# Recognition of a Desulfobotulus glutaredoxin by a minibinder

The target is glutaredoxin from Desulfobotulus.

Target sequence: MKGTDQNKSDQNKSDTVTLYSLSTCSHCKSTKQLLNECSVAYSFTDVDMLDQEERALILKELRELNPRCSFPTIVINDRVIVGFRENEIREALGL

Starting minibinder sequence: NLEEEMDKLVDEFVERILSTKDEEEEFEYQESFFDVVMELGEEDALQLFGKLKERVDEAGDPRLLHIYKELFMQWRIVWEALN

A model of the two together, with the target as the first chain:
């Protein structure tokens, strides 16, 4: 007999996760894959798929969070993470 | 001389990309390159990308080619939206 008595960490938090991405960006795809594999609820905007006026508005918003306007930019609650930084993303989500 | 500075920047970028397999380092090198290109006017930025493309073609490395395409598309999207 002997099993582990440790359950998995609780990943179902009421986090607000927003992703600014480009549909063809490899690091953006890595971010989506991580969030999907961890069953994290998130919203995303593929900025390259927006029309010109909506893209300009979204990039103005992104610039206030990340002055470089680089992708991906992930906002978890109030924390801004620039780039696919797996360890930081996991930490922010309690994973 | 601007052209010589562009050649040096491109050579250093290519060398750094080809020498790393760490995704976070790769991203940081791309971000540093992007910072420089966004400070340029459109004509100078296109010249810088042209020099990068020459090195991409010479290297024949599929990963470097992919990175070039992503950087150029990102620049076009952001530059067009801000202008």
């Amino acid at each position: 007999m002997k099993g582990t008595d440790q359950n998995k960490s609780d990943q179902n938090k009421s986090d607000t996760v927003t992703l600014y991405s480009l549909s063809t960006c490899s690091h953006c795809k890595s971010t989506k894959q991580l969030l999907n594999e961890c069953s994290v609820a998130y919203s995303f905007t593929d900025v390259d798929m927006l029309d010109q006026e909506e893209r300009a508005l979204i990039l103005k918003e992104l610039r206030e969070l990340n002055p470089r306007c680089s992708f991906p930019t992930i906002v978890i609650n109030d924390r801004v993470i620039v780039g696919f930084r797996e360890n930081e993303i996991r930490e922010a989500l309690g994973l | 001389n601007l052209e010589e500075e562009m050649d040096k920047l491109v050579d250093e970028f290519v060398e750094r990309i080809l020498s790393t397999k760490d995704e976070e380092e790769e991203f940081e090198y791309q971000e540093s390159f992007f910072d420089v290109v966004m400070e340029l006017g459109e004509e100078d930025a296109l010249q810088l990308f042209g020099k990068l493309k020459e090195r991409v073609d010479e290297a024949g490395d599929p990963r470097l080619l992919h990175i070039y395409k992503e950087l150029f598309m990102q620049w076009r999207i952001v530059w067009e939206a801000l202008n």

Every structure and every effect on binding described here comes from computation, with no experiment behind it.

## The target helix around L59

A81Y, in the binder's fourth helix, is expected to help binding. Alanine reaches only the target's L59, whereas tyrosine also lies against A56 and K60, plausibly covering more of that helix's nonpolar surface. The binder's H66 gains a hydrogen bond to the backbone of target T24 as well. This variant becomes the current lead.

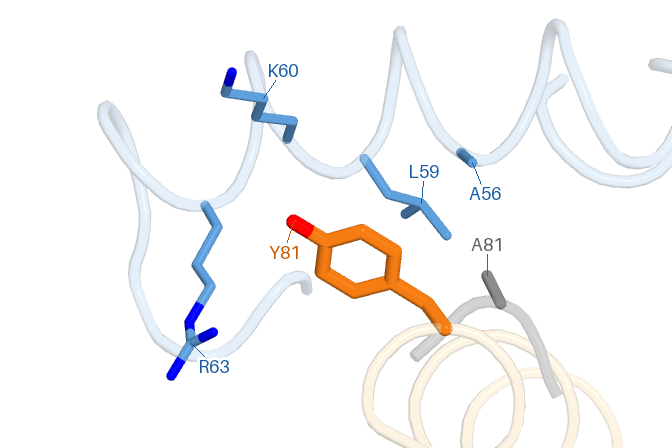
A81Y beside target A56, L59, K60 and R63, with the old side chain gray, the new one orange and target residues blue. The close-ups each come from a single predicted structure, whose polar contacts are dashed; the discussion ignores those that don't recur across predictions.

## The polar groups of target H27 and R68

E23D, in the second helix, brings a predicted loss and is dropped. Glutamate hydrogen-bonds to the target's H27 and S30 while resting against H27 and F84. Aspartate keeps the charge but is one methylene shorter, and only grazes H27, so reach appears to matter.

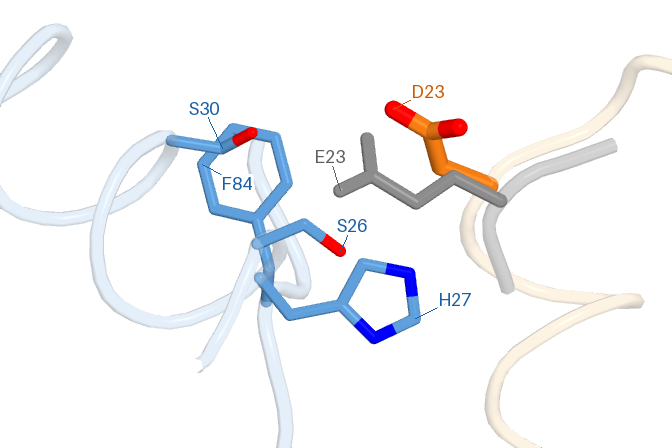
E23D with target S26, H27, S30 and F84.

For E31D, further along the same helix, the predicted effect is negative. Aspartate preserves the salt bridge to target R68, but gives up glutamate's close packing against that arginine and its hydrogen bond to target S70. The charge pair is apparently only part of this residue's contribution, and E31 stays.

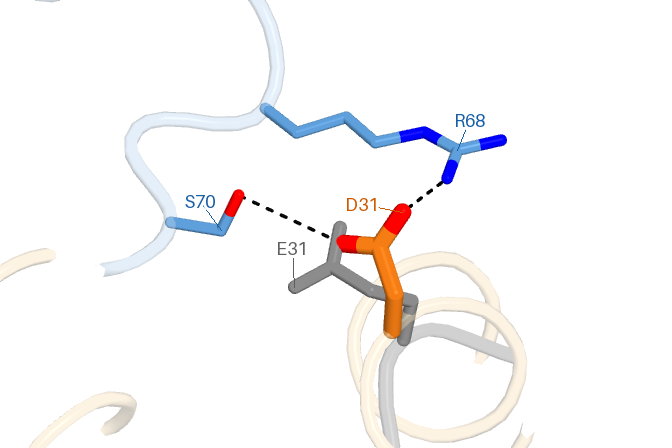
E31D with target R68 and S70.

E23I+M73H yields a predicted gain and becomes the current lead. Isoleucine cannot form the glutamate's hydrogen bonds, but it maintains contact with the rings of target H27 and F84, which suit a hydrocarbon side chain. In the fourth helix, histidine retains methionine's contact with target D48 and adds a hydrogen bond to it. Either substitution, or both, could account for the gain.

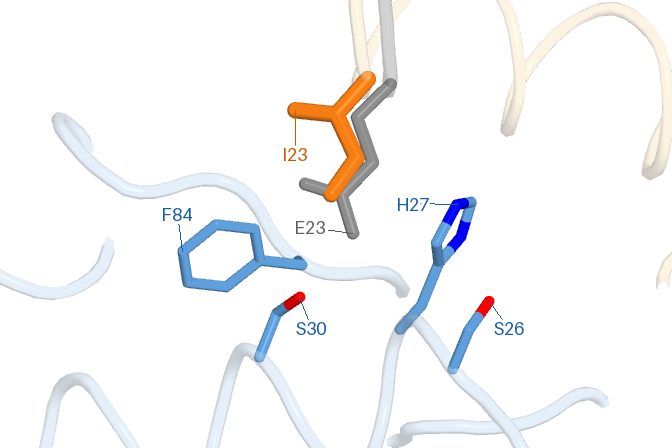
E23I with target S26, H27, S30 and F84.

## The fourth helix and its approach to target R55

L65R is predicted to be damaging and is not kept. Neither side chain makes lasting contact with the target, so the effect is presumably indirect. Elsewhere, the binder's E24 gains a salt bridge to target R85, while its E26 and H66 lose hydrogen bonds to target H27 and T24. These scattered shifts offer no clear explanation.

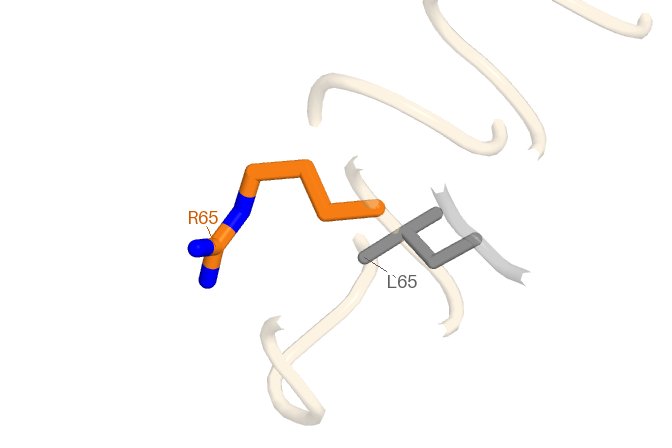
L65R, with no target residue near enough to be drawn.

I77E produces a large predicted loss, so isoleucine stays. It lies against the target's D48 and R55, and glutamate exchanges the packing against R55 for a salt bridge. However, the new carboxylate also sits against the acidic D48. Repulsion and the cost of stripping water from a charge may outweigh the new ion pair.

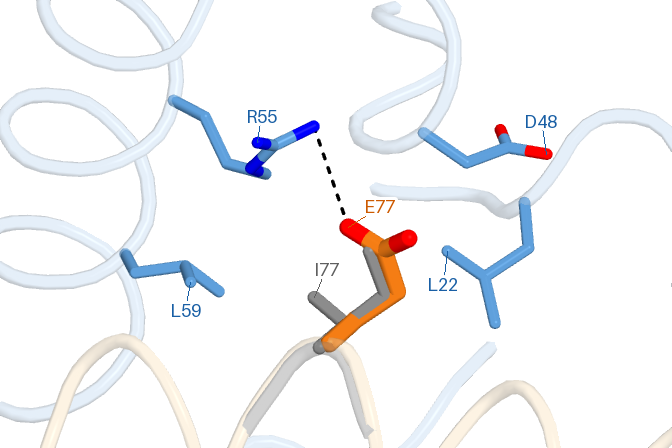
I77E with target L22, D48, R55 and L59.

## The target's arginines and neighboring surfaces

E26K+E28K is expected to hurt severely and is discarded. In the current lead, these second-helix glutamates supply a hydrogen bond to target H27 and a salt bridge to target R85, respectively. With both charges reversed, the complex cannot be modelled reliably. Lysine facing arginine is a plausible source of repulsion, though the two substitutions cannot be judged separately.

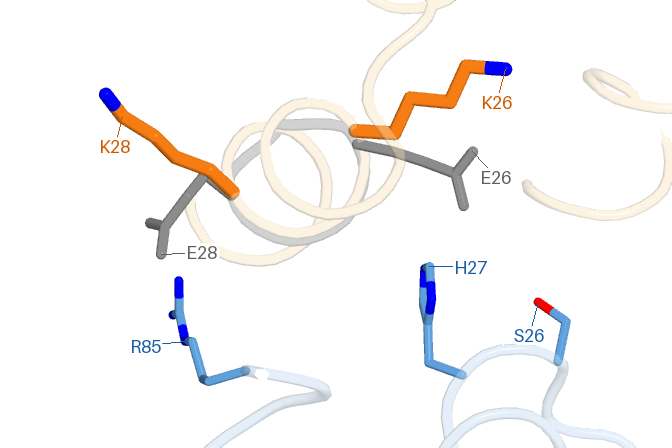
E26K+E28K with target S26, H27 and R85.

D35E+Y81A is predicted to be tolerated, with essentially no net change, and the current lead stands. At binder position 35, glutamate keeps the salt bridge to target R68 but no longer nestles against it. Alanine at 81 touches target R55 and L59, giving up A56 and K60.

Given the earlier predicted gain from tyrosine, its removal may be offset by D35E or by new contacts, such as binder F34 with target S70 and binder L82 with target L59. Tyrosine may also matter less in this background.

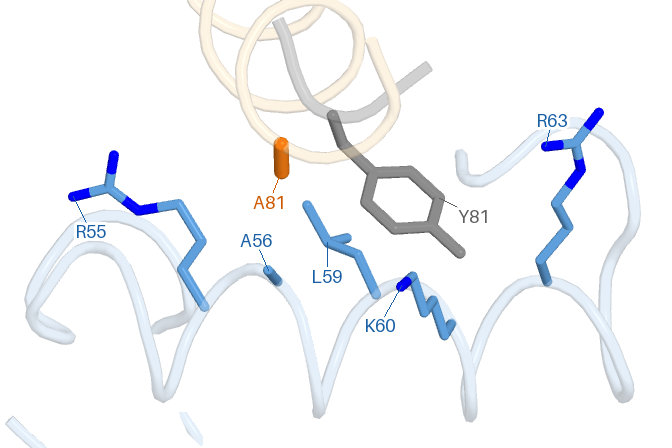
Y81A with target R55, A56, L59, K60 and R63.

## The surface from target H27 to R85

The predicted effect of F27H is strongly negative, and it is rejected. The binder's F27, in the second helix, spans target H27, V82, G83 and R85. Histidine reaches only the target's H27 and G83. Its smaller, more polar ring seems a poor cover for a patch that includes a valine and a glycine, whose lack of a side chain lets a broad ring approach the backbone.

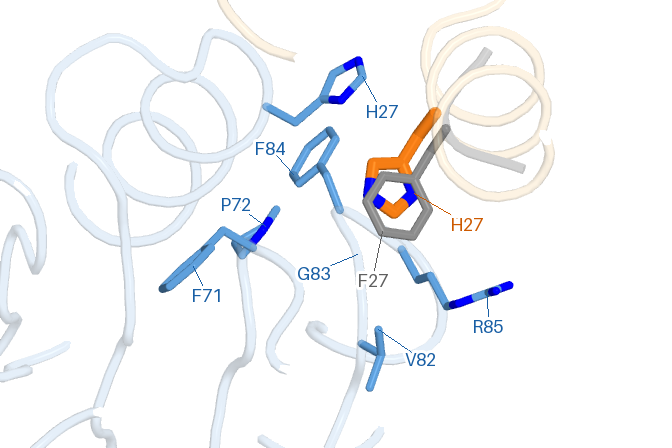
F27H with target H27, F71, P72, V82, G83, F84 and R85.

Q30E, about a helical turn away, is predicted to be advantageous. Glutamine scarcely meets the target's H27, whereas glutamate hydrogen-bonds to it. The two are nearly the same size, so the likely difference is that a carboxylate accepts a hydrogen bond from histidine more strongly than an amide does. The binder's E24 also settles against target R85, and this variant takes over as the current lead.

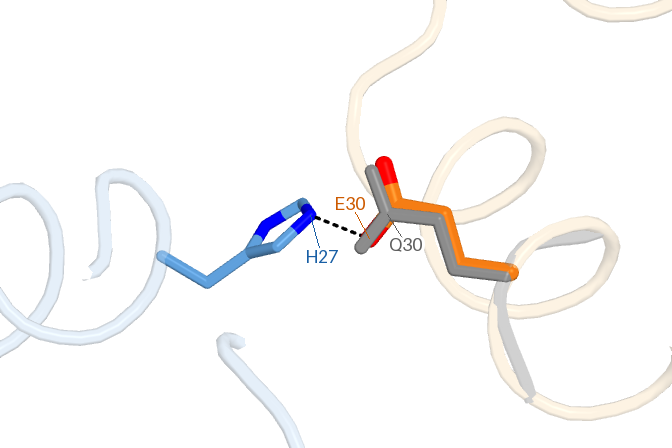
Q30E with target H27.

E30L+I77Y gives a large predicted loss and is set aside. Leucine cannot hydrogen-bond to target H27 and makes only a glancing contact. Tyrosine at 77 still touches target D48 and R55, but the binder's H73 loses its hydrogen bond to D48, perhaps through crowding by the larger ring. Binder F34 also loses contact with target R68. The damage could arise at either substituted site.

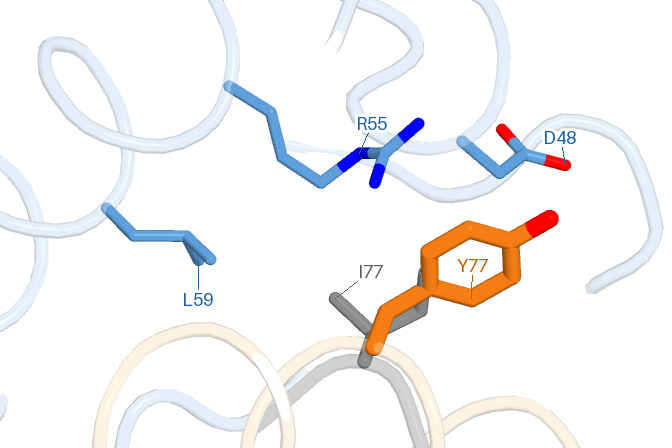
I77Y with target D48, R55 and L59.

I23P is expected to hurt, and isoleucine is retained. Proline loses the contact with target F84 and only brushes target H27. Its ring folds back onto the backbone, so, like aspartate before it, it probably cannot extend to the surface that glutamate and isoleucine both reach.

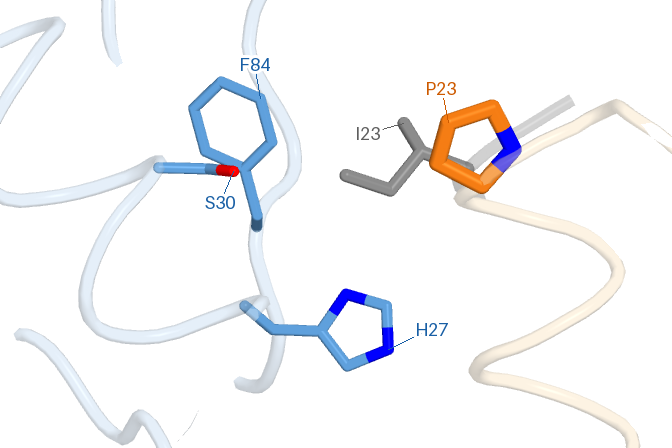
I23P with target H27, S30 and F84.

E24Q, at the next binder position, is predicted to be very damaging and is not adopted. Both side chains lie along target R85, but the hydrogen bond moves from the backbone of target E86 to that of F84. Further away, binder E31 and Q74 lose interactions with target S70, and binder F34 loses R68. Removing a negative charge beside an arginine may weaken attraction and unsettle the wider fit.

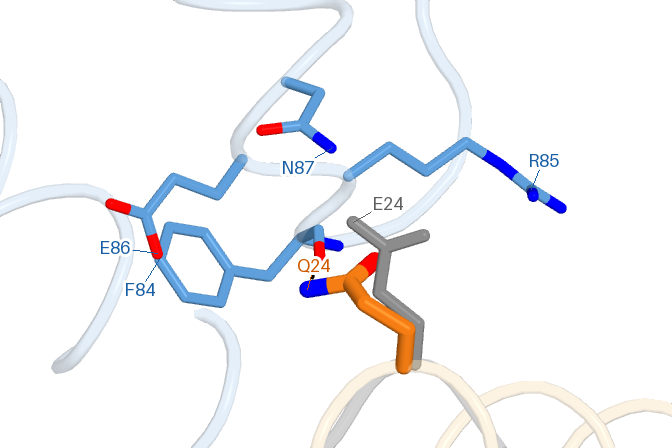
E24Q with target F84, R85, E86 and N87.

With F27L the predicted effect is again strongly negative, so phenylalanine stays. Leucine touches target H27, F84 and R85 but leaves V82 and G83, and the binder's I23 loses its hold on target H27 and F84. New salt bridges from binder E24 and E31 to R85 do not appear to compensate. Both histidine and leucine miss V82, which suggests that this site needs a large, flat, nonpolar ring.

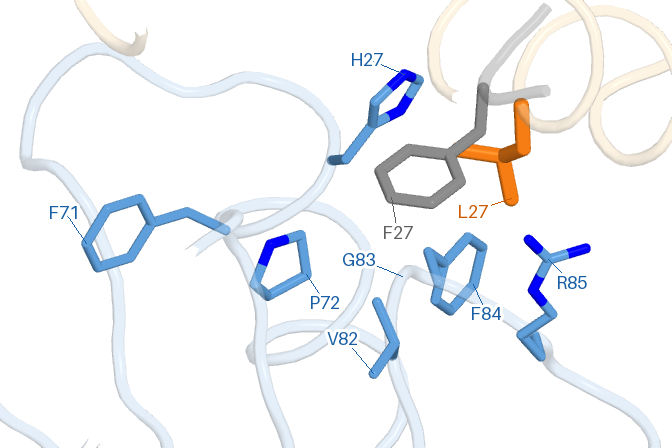
F27L with target H27, F71, P72, V82, G83, F84 and R85.

## The target's R68 loop and adjoining helix

F34P causes a large predicted loss and is discarded. Phenylalanine rests against target R68, while proline has no persistent partner. Proline also lacks the backbone NH needed for helical hydrogen bonding and may distort the second helix. That would fit the loss of contacts at binder I23 and E24, about three turns away, so the result need not reflect the missing ring alone.

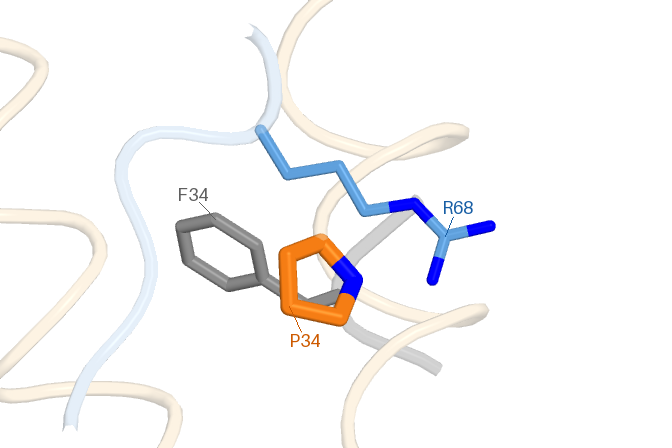
F34P with target R68.

E28F+Y81L is expected to hurt badly, and neither substitution is carried forward. It replaces the binder glutamate that pairs with target R85, along with the tyrosine that covers target A56 and L59. No dependable binding arrangement emerges, so the new contacts are unknown. Both variants that remove E28 end this way, hinting that its salt bridge is important, but each also carries another substitution.

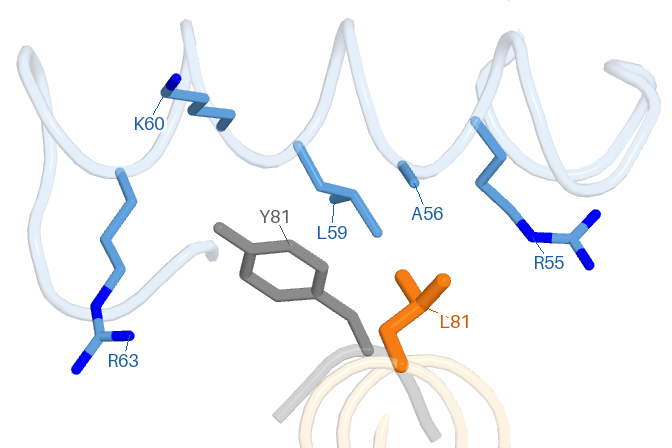
Y81L with target R55, A56, L59, K60 and R63, the variant overlaid on the earlier design's pose.

E31N is predicted to be highly damaging, and glutamate remains. Asparagine still touches target R68 but forms neither the salt bridge to it nor the hydrogen bond to target S70. Aspartate, which keeps the salt bridge, gave a milder predicted loss in an earlier background. Together they suggest that this position needs both charge and length.

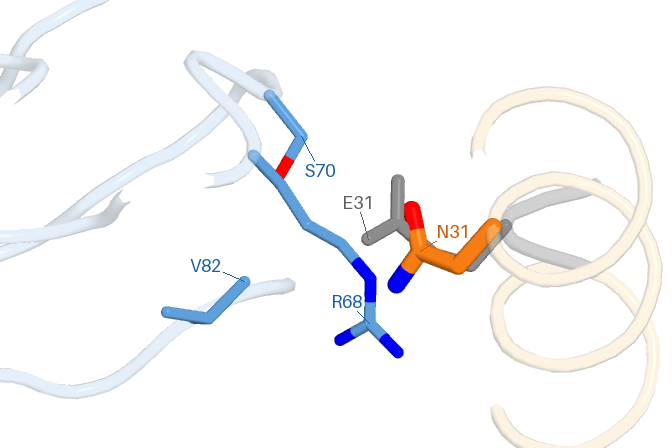
E31N with target R68, S70 and V82.

## Target C25, S26 and the L59 helix

E70D, in the fourth helix, is expected to help and becomes the current lead. Both acids touch target C25 and hydrogen-bond to the backbone of target S26. Aspartate adds a hydrogen bond to the serine's side chain, suggesting that the shorter residue places its carboxylate better at this close approach. Binder H73 also gains contact with target L22, while binder E24 loses its hydrogen bond to the backbone of target E86.

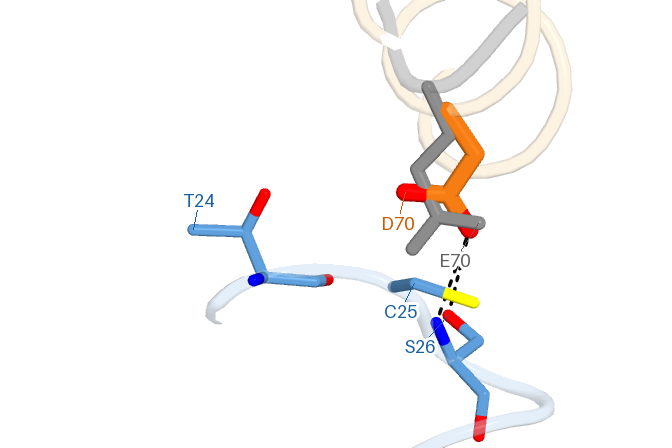
E70D with target T24, C25 and S26.

Y81M brings a predicted loss, so tyrosine is kept. Methionine holds on to target L59 but loses A56 and K60. A narrow, flexible chain apparently covers this helix less well than a ring. This agrees with A81Y, although the neutral prediction for D35E+Y81A shows that tyrosine may be dispensable in some combinations.

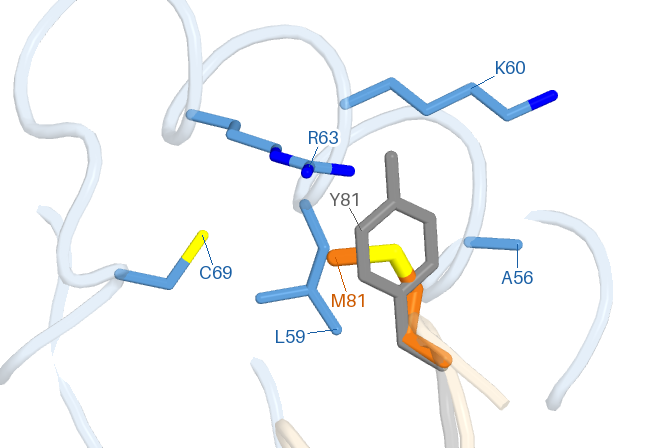
Y81M with target A56, L59, K60, R63 and C69.

## The assembled interface

The best design overall carries E23I+Q30E+E70D+M73H+A81Y. It shows a large predicted gain over the starting minibinder, and its interface is modelled with confidence.

Final sequence: NLEEEMDKLVDEFVERILSTKDIEEEFEYEESFFDVVMELGEEDALQLFGKLKERVDEAGDPRLLHIYKDLFHQWRIVWEYLN

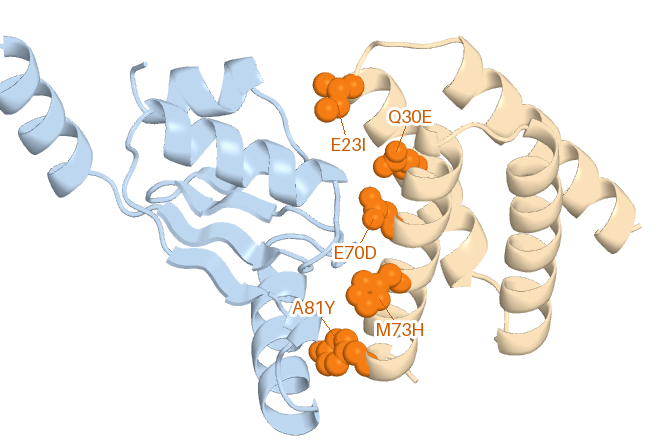
The final complex, with the target pale blue, the binder pale orange and side chains that differ from the start as orange spheres.

## What the target asks of a binder

On the binder's second helix, the predictions favor nonpolar contacts surrounded by acids. Position 27 does best with phenylalanine over target H27, V82 and G83, and position 23 with a side chain that reaches target H27 and F84, such as isoleucine. Glutamate is favored at 24 beside target R85, at 30 beside target H27, and at 31, where it links target R68 and S70. Binder E26, E28 and an acid at 35 also engage H27, R85 and R68, respectively, though none is tested alone.

On the fourth helix, the predictions favor a short acid at 70 for target S26, isoleucine at 77 against target D48 and R55, and tyrosine at 81 across target A56, L59 and K60. Histidine at 73 offers D48 a hydrogen bond, although its benefit is not isolated. Binder Q74, V78 and L82 complete this face, contacting target F71, C69 and R63, but are never varied.

The predictions argue against neutralizing or reversing the second helix's acids, shortening the side chains at 23 and 31, replacing the ring at 27 with histidine or leucine, and placing proline at 23 or 34. They also disfavor an acid at 77 and arginine at 65. A new salt bridge is no guarantee of a predicted gain, since each side chain must also suit its distance from the target and the groups around its partner.